Student: The target is a DHHA1 domain-containing protein from Candidatus Nanohaloarchaea.

Target sequence: MQDEFNEVMDNYENEREIDREKMIIFFELESDFNITSSISTNMSTKTPDWIHLVIQKDEEANISARCQSGRVDLGKLMRKALPEEAVENGAEAGGHAKAAGASMDIEYLDEFKDNFTEIVD

Starting minibinder: RILHFPEDWERYGELHDAFLRDPGSITPDDVEFMKFAVRNLGESKAFQNAFDPLEFAAVVRFLEAN

Structure prediction before any mutation:
């Protein structure tokens, strides 16, 4: 886990996806380790106004979100971004203003990301 | 106590952060609420994704001791 965490952090700046208008950073990884929350916490402290989504992908997408300034309500945003079909198939999301989580079948991830970006002000 | 999923998750998150800043700020009523929230939400992957595993483990140990 520590070696995996360090390897992920070394590649972060080259692999992250940035929406500069909405101030959103997406970082997607494939890992068997439960490290998404640790990564999102680490990355968000340097840019507290930015929304950081760390997405661990396999058969499911497991998402950790942080926005340390609280300029948005992440819990509400994460719930609103869930596609209706994803919820019907067991997707969940929630949290509070500064930290949130979501889980969904991987096939819903792209629609979720589009929805999330659209509803962020 | 009736589970109000969005609000209870939000309140748990606020107490989780308060515990990490100052465990002494957590009242006995807060402890009972956090136990309720962990019992009802704790196996949700989405809920687990919201929290650092080491931080959550510390919260669970605190709740078990109180």
């Amino acid at each position: 886990m520590q070696d995996e965490f360090n390897e992920v952090m070394d590649n972060y700046e080259n692999e992250r996806e940035i929406d500069r208008e909405k101030m959103i950073i997406f970082f997607e990884l494939e890992s068997d380790f439960n490290i998404t929350s640790s990564i999102s916490t680490n990355m968000s402290t340097k840019t507290p106004d930015w929304i950081h989504l760390v997405i661990q992908k396999d058969e499911e997408a497991n998402i950790s979100a942080r926005c340390q300034s609280g300029r948005v309500d992440l819990g509400k945003l994460m719930r609103k971004a869930l596609p209706e079909e994803a919820v019907e198939n067991g997707a969940e999301a929630g949290g509070h203003a500064k930290a949130a989580g979501a889980s969904m079948d991987i096939e819903y991830l792209d629609e979720f990301k589009d929805n999330f970006t659209e509803i962020v002000d | 106590r009736i589970l109000h999923f969005p609000e209870d998750w939000e309140r748990y998150g606020e107490l989780h952060d308060a515990f990490l800043r100052d465990p002494g700020s957590i009242t006995p009523d807060d402890v009972e609420f956090m136990k309720f929230a962990v019992r009802n939400l704790g196996e949700s992957k989405a809920f687990q994704n919201a929290f650092d595993p080491l931080e959550f483990a510390a919260v669970v140990r605190f709740l078990e001791a109180n």

All structures and outcomes here are computed predictions rather than measurements.

In the first trial, what is the binding outcome of W9N? The binder's Trp9, in helix 1, rests on the target's Ala93, Gly94 and Gly95.

Tutor: A predicted reduction, so the starting design remains the template, the best design so far. Asn9 touches target Gly95 and hydrogen-bonds to its backbone, but leaves the other two residues, and binder Asp17 loses its hydrogen bond to target His96. Glycines expose flat backbone, which an aromatic ring probably covers better than a small amide.

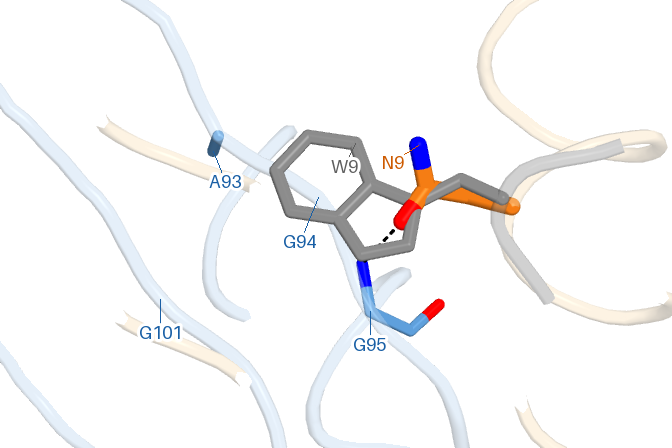
W9N beside target Ala93, Gly94 and Gly95, with the old side chain gray, the new one orange and target residues blue. Dashes in these pictures mark polar contacts in a single prediction; the text follows the consensus of the predictions, so the two can differ.

Student: Could P6D boost binding? The binder's Pro6, in helix 1, lies against target Arg79.

Tutor: Yes, it is predicted to boost binding, and it enters the template. Asp6 keeps that contact and adds a salt bridge to Arg79. The charge pairing may help, as may removing a proline from the helix.

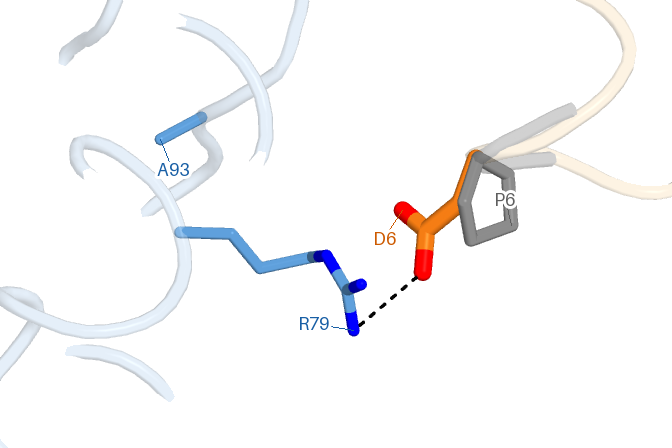
P6D with target Arg79 and Ala93.

Student: What does W9R do to affinity? In this template, Trp9 covers target Ala93, Gly94, Gly95 and Gly101.

Tutor: It reduces predicted affinity sharply, so Trp9 stays. The variant cannot be placed reliably on the target, leaving no new contacts to interpret. A flexible, charged side chain is presumably a poor substitute for a ring on this uncharged patch.

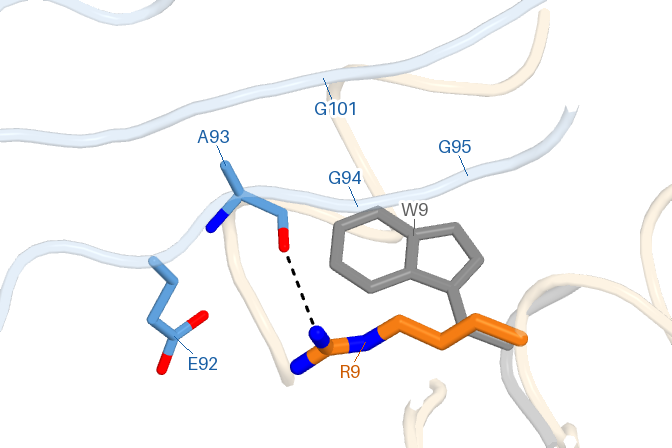
W9R with the target's Glu92 to Gly95 stretch and Gly101.

Student: What is the outcome of N49Y? The binder's Asn49, in helix 3, hydrogen-bonds to target Asn62 and the backbone of Ala102, while its own backbone bonds to target Ser37 and Ser64.

Tutor: A large predicted reduction, and the template keeps Asn49. Tyr49 retains the bonds to both serines, touches target Asn34, Thr36, Gln56 and Asn62, and hydrogen-bonds to Gln56. However, the bonds to Asn62 and Ala102 disappear. The short amide seems to provide a polar fit that extra bulk cannot replace.

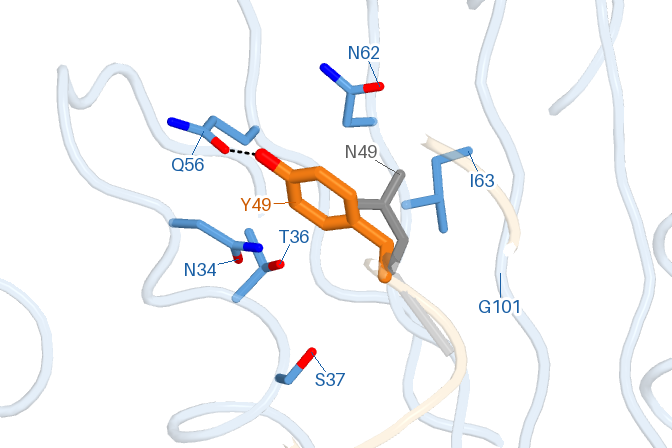
N49Y among target Asn34, Thr36, Ser37, Gln56 and Asn62.

Student: Could D6E/E10D/E14P/F51L strengthen binding? In binder helix 1, Asp6 pairs with target Arg79, Glu10 rests on target His96 near Asp73, and Glu14 grazes that histidine. The backbone of binder loop residue Phe51 bonds to target Ser37.

Tutor: No, binding is predicted to fall greatly, and the set is dropped. No dependable bound arrangement emerges. Proline can disrupt a helix, which makes E14P a suspect, but the four effects cannot be separated.

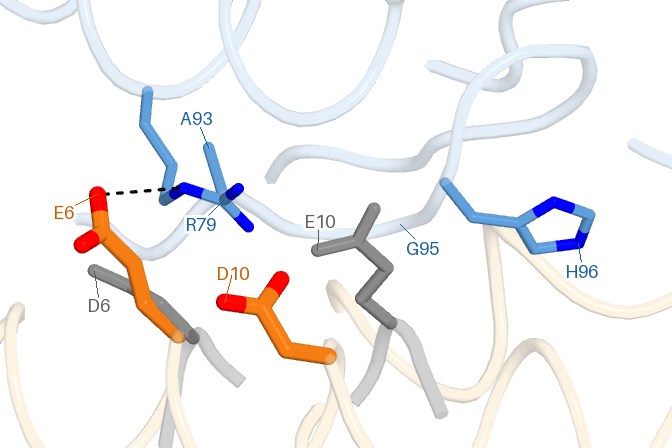
D6E/E10D with target Arg79, Ala93, Gly95 and His96.

Student: What does W9F do to affinity? The binder's Trp9 still spans target Ala93, Gly94, Gly95 and Gly101.

Tutor: It raises predicted affinity greatly and joins the template. Phe9 lies on just Gly94 and Gly95. Elsewhere, the backbone of binder Gly13 gains a hydrogen bond to target His96, and binder Lys45 settles against target Glu60 and Ser103. Taken with the asparagine and arginine results, this suggests that the patch favors an aromatic ring, and that the smaller ring lets neighboring residues seat better.

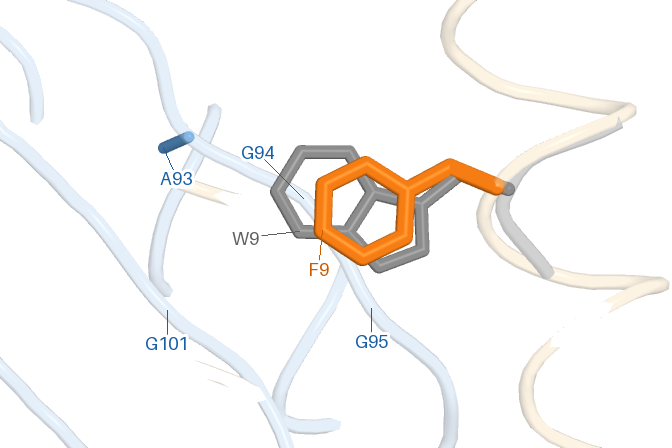
W9F with target Ala93, Gly94, Gly95 and Gly101.

Student: What is the binding outcome of Q48R? The binder's Gln48, in helix 3, has no consistent contact with the target.

Tutor: No meaningful shift is predicted, so Gln48 stays. Arg48 only brushes target Ser37, and its charge apparently finds no partner.

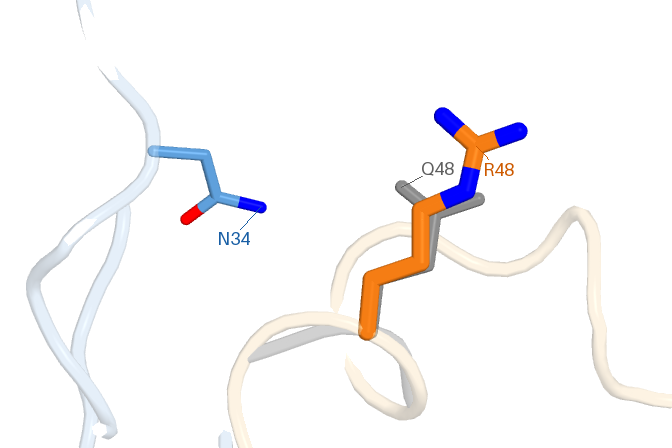
Q48R with target Asn34.

Student: Could R1M/L3F/E43K/F51Y boost binding? All four sit in binder loops. Arg1, Leu3 and Glu43 make no lasting target contact, while Phe51 has its backbone bond to target Ser37.

Tutor: Yes, predicted binding improves, and all four are carried forward. Met1, Phe3 and Lys43 still have no regular partner. Tyr51 loses the backbone bond and lightly touches target Ser37, Arg66, Gly95, His96 and Ala99, while binder Glu14 now rests on His96. These contacts do not clearly explain the gain, and no single mutation can take the credit.

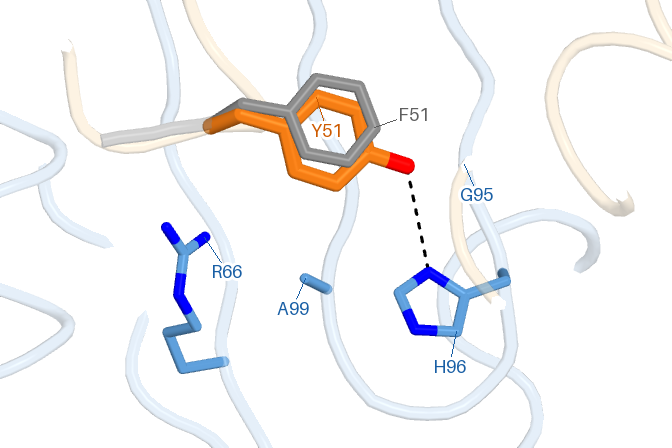
F51Y with target Arg66, Gly95, His96 and Ala99.

Student: What does D17E do to affinity? The binder's Asp17, in helix 1, touches and hydrogen-bonds to target His96.

Tutor: It leaves predicted affinity about where it was, and Asp17 stays. The longer Glu17 keeps the hydrogen bond and reaches target Lys98 for a salt bridge, but binder Gly13 loses its bond to His96. The gain and loss may cancel.

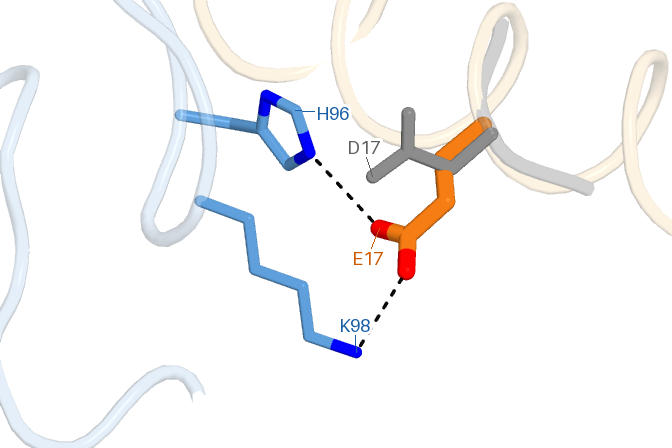
D17E with target His96 and Lys98.

Student: What comes of P53T? The binder's Pro53, in helix 4, skims target Asn34, Ser37 and Ser38.

Tutor: No real shift in modelled binding, so the template is unchanged. Thr53 grazes only Ser37. Both residues probably touch too lightly to matter much.

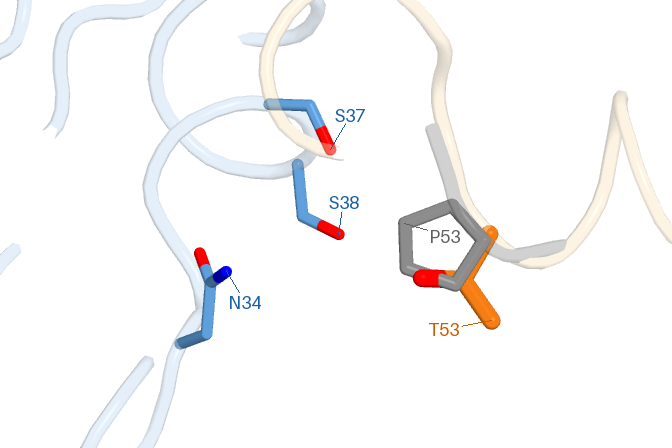
P53T with target Asn34, Ser37 and Ser38.

Student: Could D6Y tighten binding? The binder's Asp6 lies against target Arg79 and forms a salt bridge with it.

Tutor: No, binding is expected to stay level, and Asp6 remains. Tyr6 rests on Arg79 without the salt bridge, so a negative charge appears dispensable here. A ring against arginine may compensate, or both aspartate and tyrosine may benefit simply from not being proline.

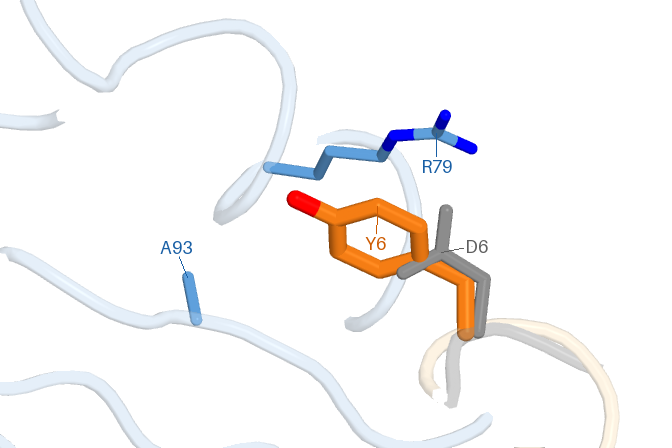
D6Y with target Arg79 and Ala93.

Student: How does E10Q affect affinity? The binder's Glu10 touches target His96 and forms a salt bridge with Lys76, but sits near the target's similarly charged Asp73.

Tutor: Predicted affinity holds steady, so Glu10 stays. Gln10 keeps the His96 contact, and binder Tyr51 now leans on that histidine too. Neutralizing the side chain removes a repulsion and an attraction together, plausibly an even trade.

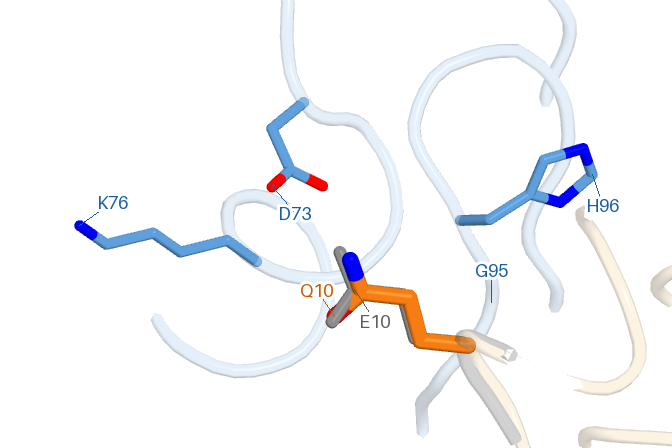
E10Q with target Asp73, Lys76 and His96.

Student: What is the outcome of F9W/E14Y/D17S/A50K? The binder's Phe9 covers target Gly94 and Gly95, and its Glu14 and Asp17 contact target His96. Binder Ala50, in helix 3, sits against target Ala100 and bonds through its backbone to target Arg66.

Tutor: A large predicted reduction, and none of these is kept. The bound position is too uncertain to assign contacts. Lysine may crowd the space that Ala50 occupies, and F9W reverses a favorable mutation, but the changes beside His96 could also contribute.

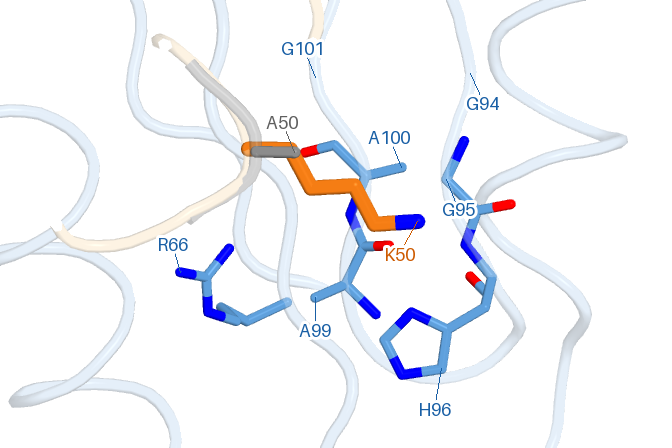
A50K, with the variant laid onto the template's pose, among target Arg66, Ala99, Ala100 and Gly101.

Student: Could A46S/A50S/D52S/E55K boost binding? In binder helix 3, Ala46 nestles against target Glu92, Ala93 and Ala102, and Ala50 meets target Arg66 and Ala100. The binder's loop residue Asp52 hydrogen-bonds to target Ser38, and its Glu55, in helix 4, grazes target Thr41.

Tutor: No, predicted binding weakens, so the template stands. Ser46 gains hydrogen bonds to Glu92 but loses Ala102, and Ser50 adds a bond to the backbone of target Gly101. Ser52 trades the Ser38 bond for a backbone bond to target Ser37, while Lys55 just brushes Thr41. Burying hydroxyls means stripping away water, a cost the new bonds may not repay, though no mutation is isolated here.

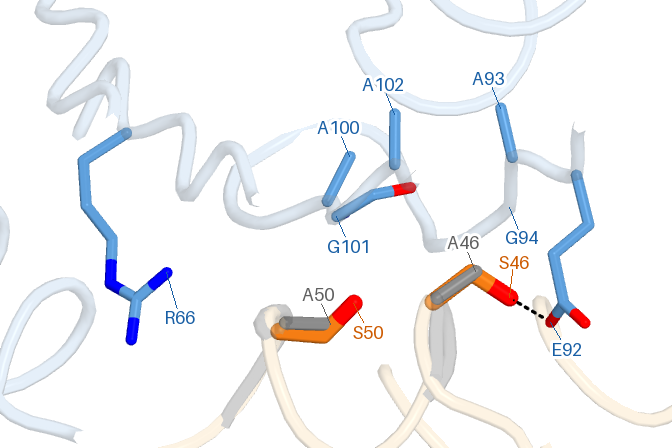
A46S/A50S with target Arg66, Glu92, Ala93, Ala100, Gly101 and Ala102.

Student: What does E55V do to affinity, given that binder Glu55 only just reaches target Thr41?

Tutor: It leaves computed affinity essentially alone and is not adopted. Val55 makes no persistent contact, which suggests that this position contributes little.

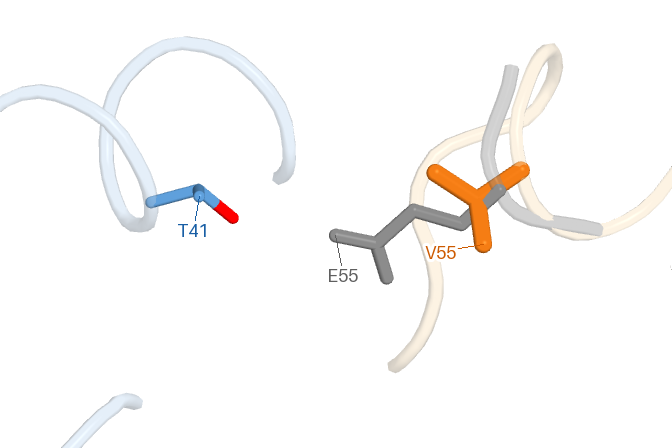
E55V with target Thr41.

Student: What is the binding outcome of S44Y? The binder's Ser44, in a loop, hydrogen-bonds to target Glu92.

Tutor: No meaningful predicted shift, so Ser44 stays. Tyr44 lies against Glu92 without that bond, while the backbone of binder Ala46 gains one to the same glutamate. One way of holding Glu92 seems to substitute for another.

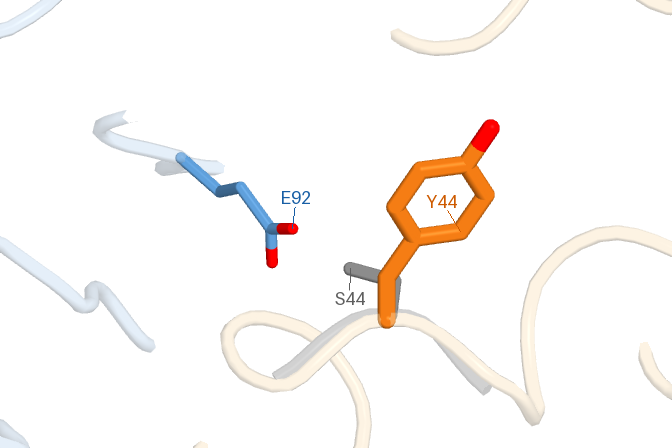
S44Y with target Glu92.

Student: Could K45S improve binding? The binder's Lys45, in helix 3, touches target Ser103 and Glu60, forming a salt bridge with the latter.

Tutor: No, binding is predicted to stay level, and Lys45 is retained. Ser45 gives up those contacts but bonds through its backbone to target Glu92, and binder Tyr51 settles on target His96. These gains may compensate, or the salt bridge may be worth little.

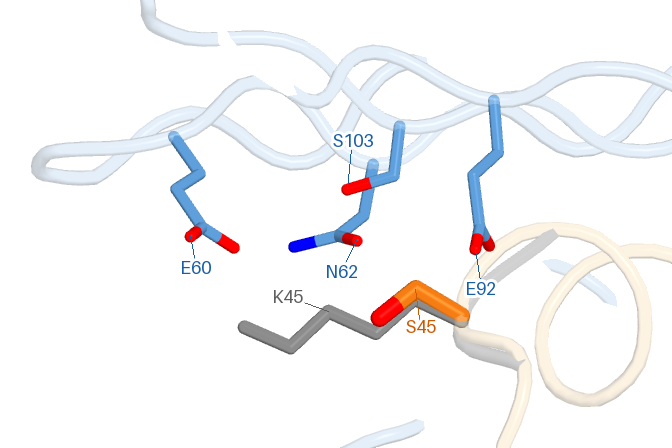
K45S with target Glu60, Glu92 and Ser103.

Student: Which design is best overall?

Tutor: The template carrying R1M/L3F/P6D/W9F/E43K/F51Y. It is predicted to bind far better than the starting design, and its interface is modelled with confidence.

Final sequence: MIFHFDEDFERYGELHDAFLRDPGSITPDDVEFMKFAVRNLGKSKAFQNAYDPLEFAAVVRFLEAN

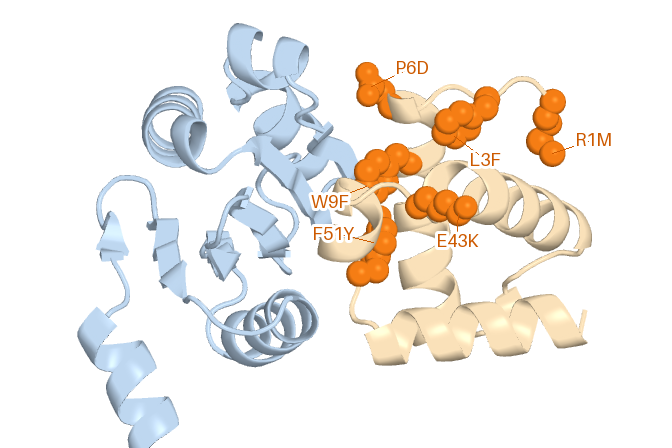
The final complex, with the target pale blue, the binder pale orange and side chains that differ from the start as orange spheres.

Student: What does this target want from a binder?

Tutor: The predictions favor an interface carried by binder helices 1 and 3. Position 9 prefers an aromatic ring over target Gly94 and Gly95, with phenylalanine well ahead of tryptophan. Position 49 favors asparagine, which bonds to target Asn62 and Ala102. At position 6, aspartate or tyrosine suits target Arg79. Binder Glu10, Gly13, Glu14 and Asp17 surround target His96, and alanine seems the safer choice at binder positions 46 and 50, though that rests on combined mutations.

Binder positions 10, 17, 44, 45, 48, 53 and 55 each tolerate the single substitution tried, without gain. The predictions argue against asparagine or arginine at 9, tyrosine at 49 and, less certainly, proline at 14 or lysine at 50. They also discourage trading an existing close fit for extra hydrogen bonds.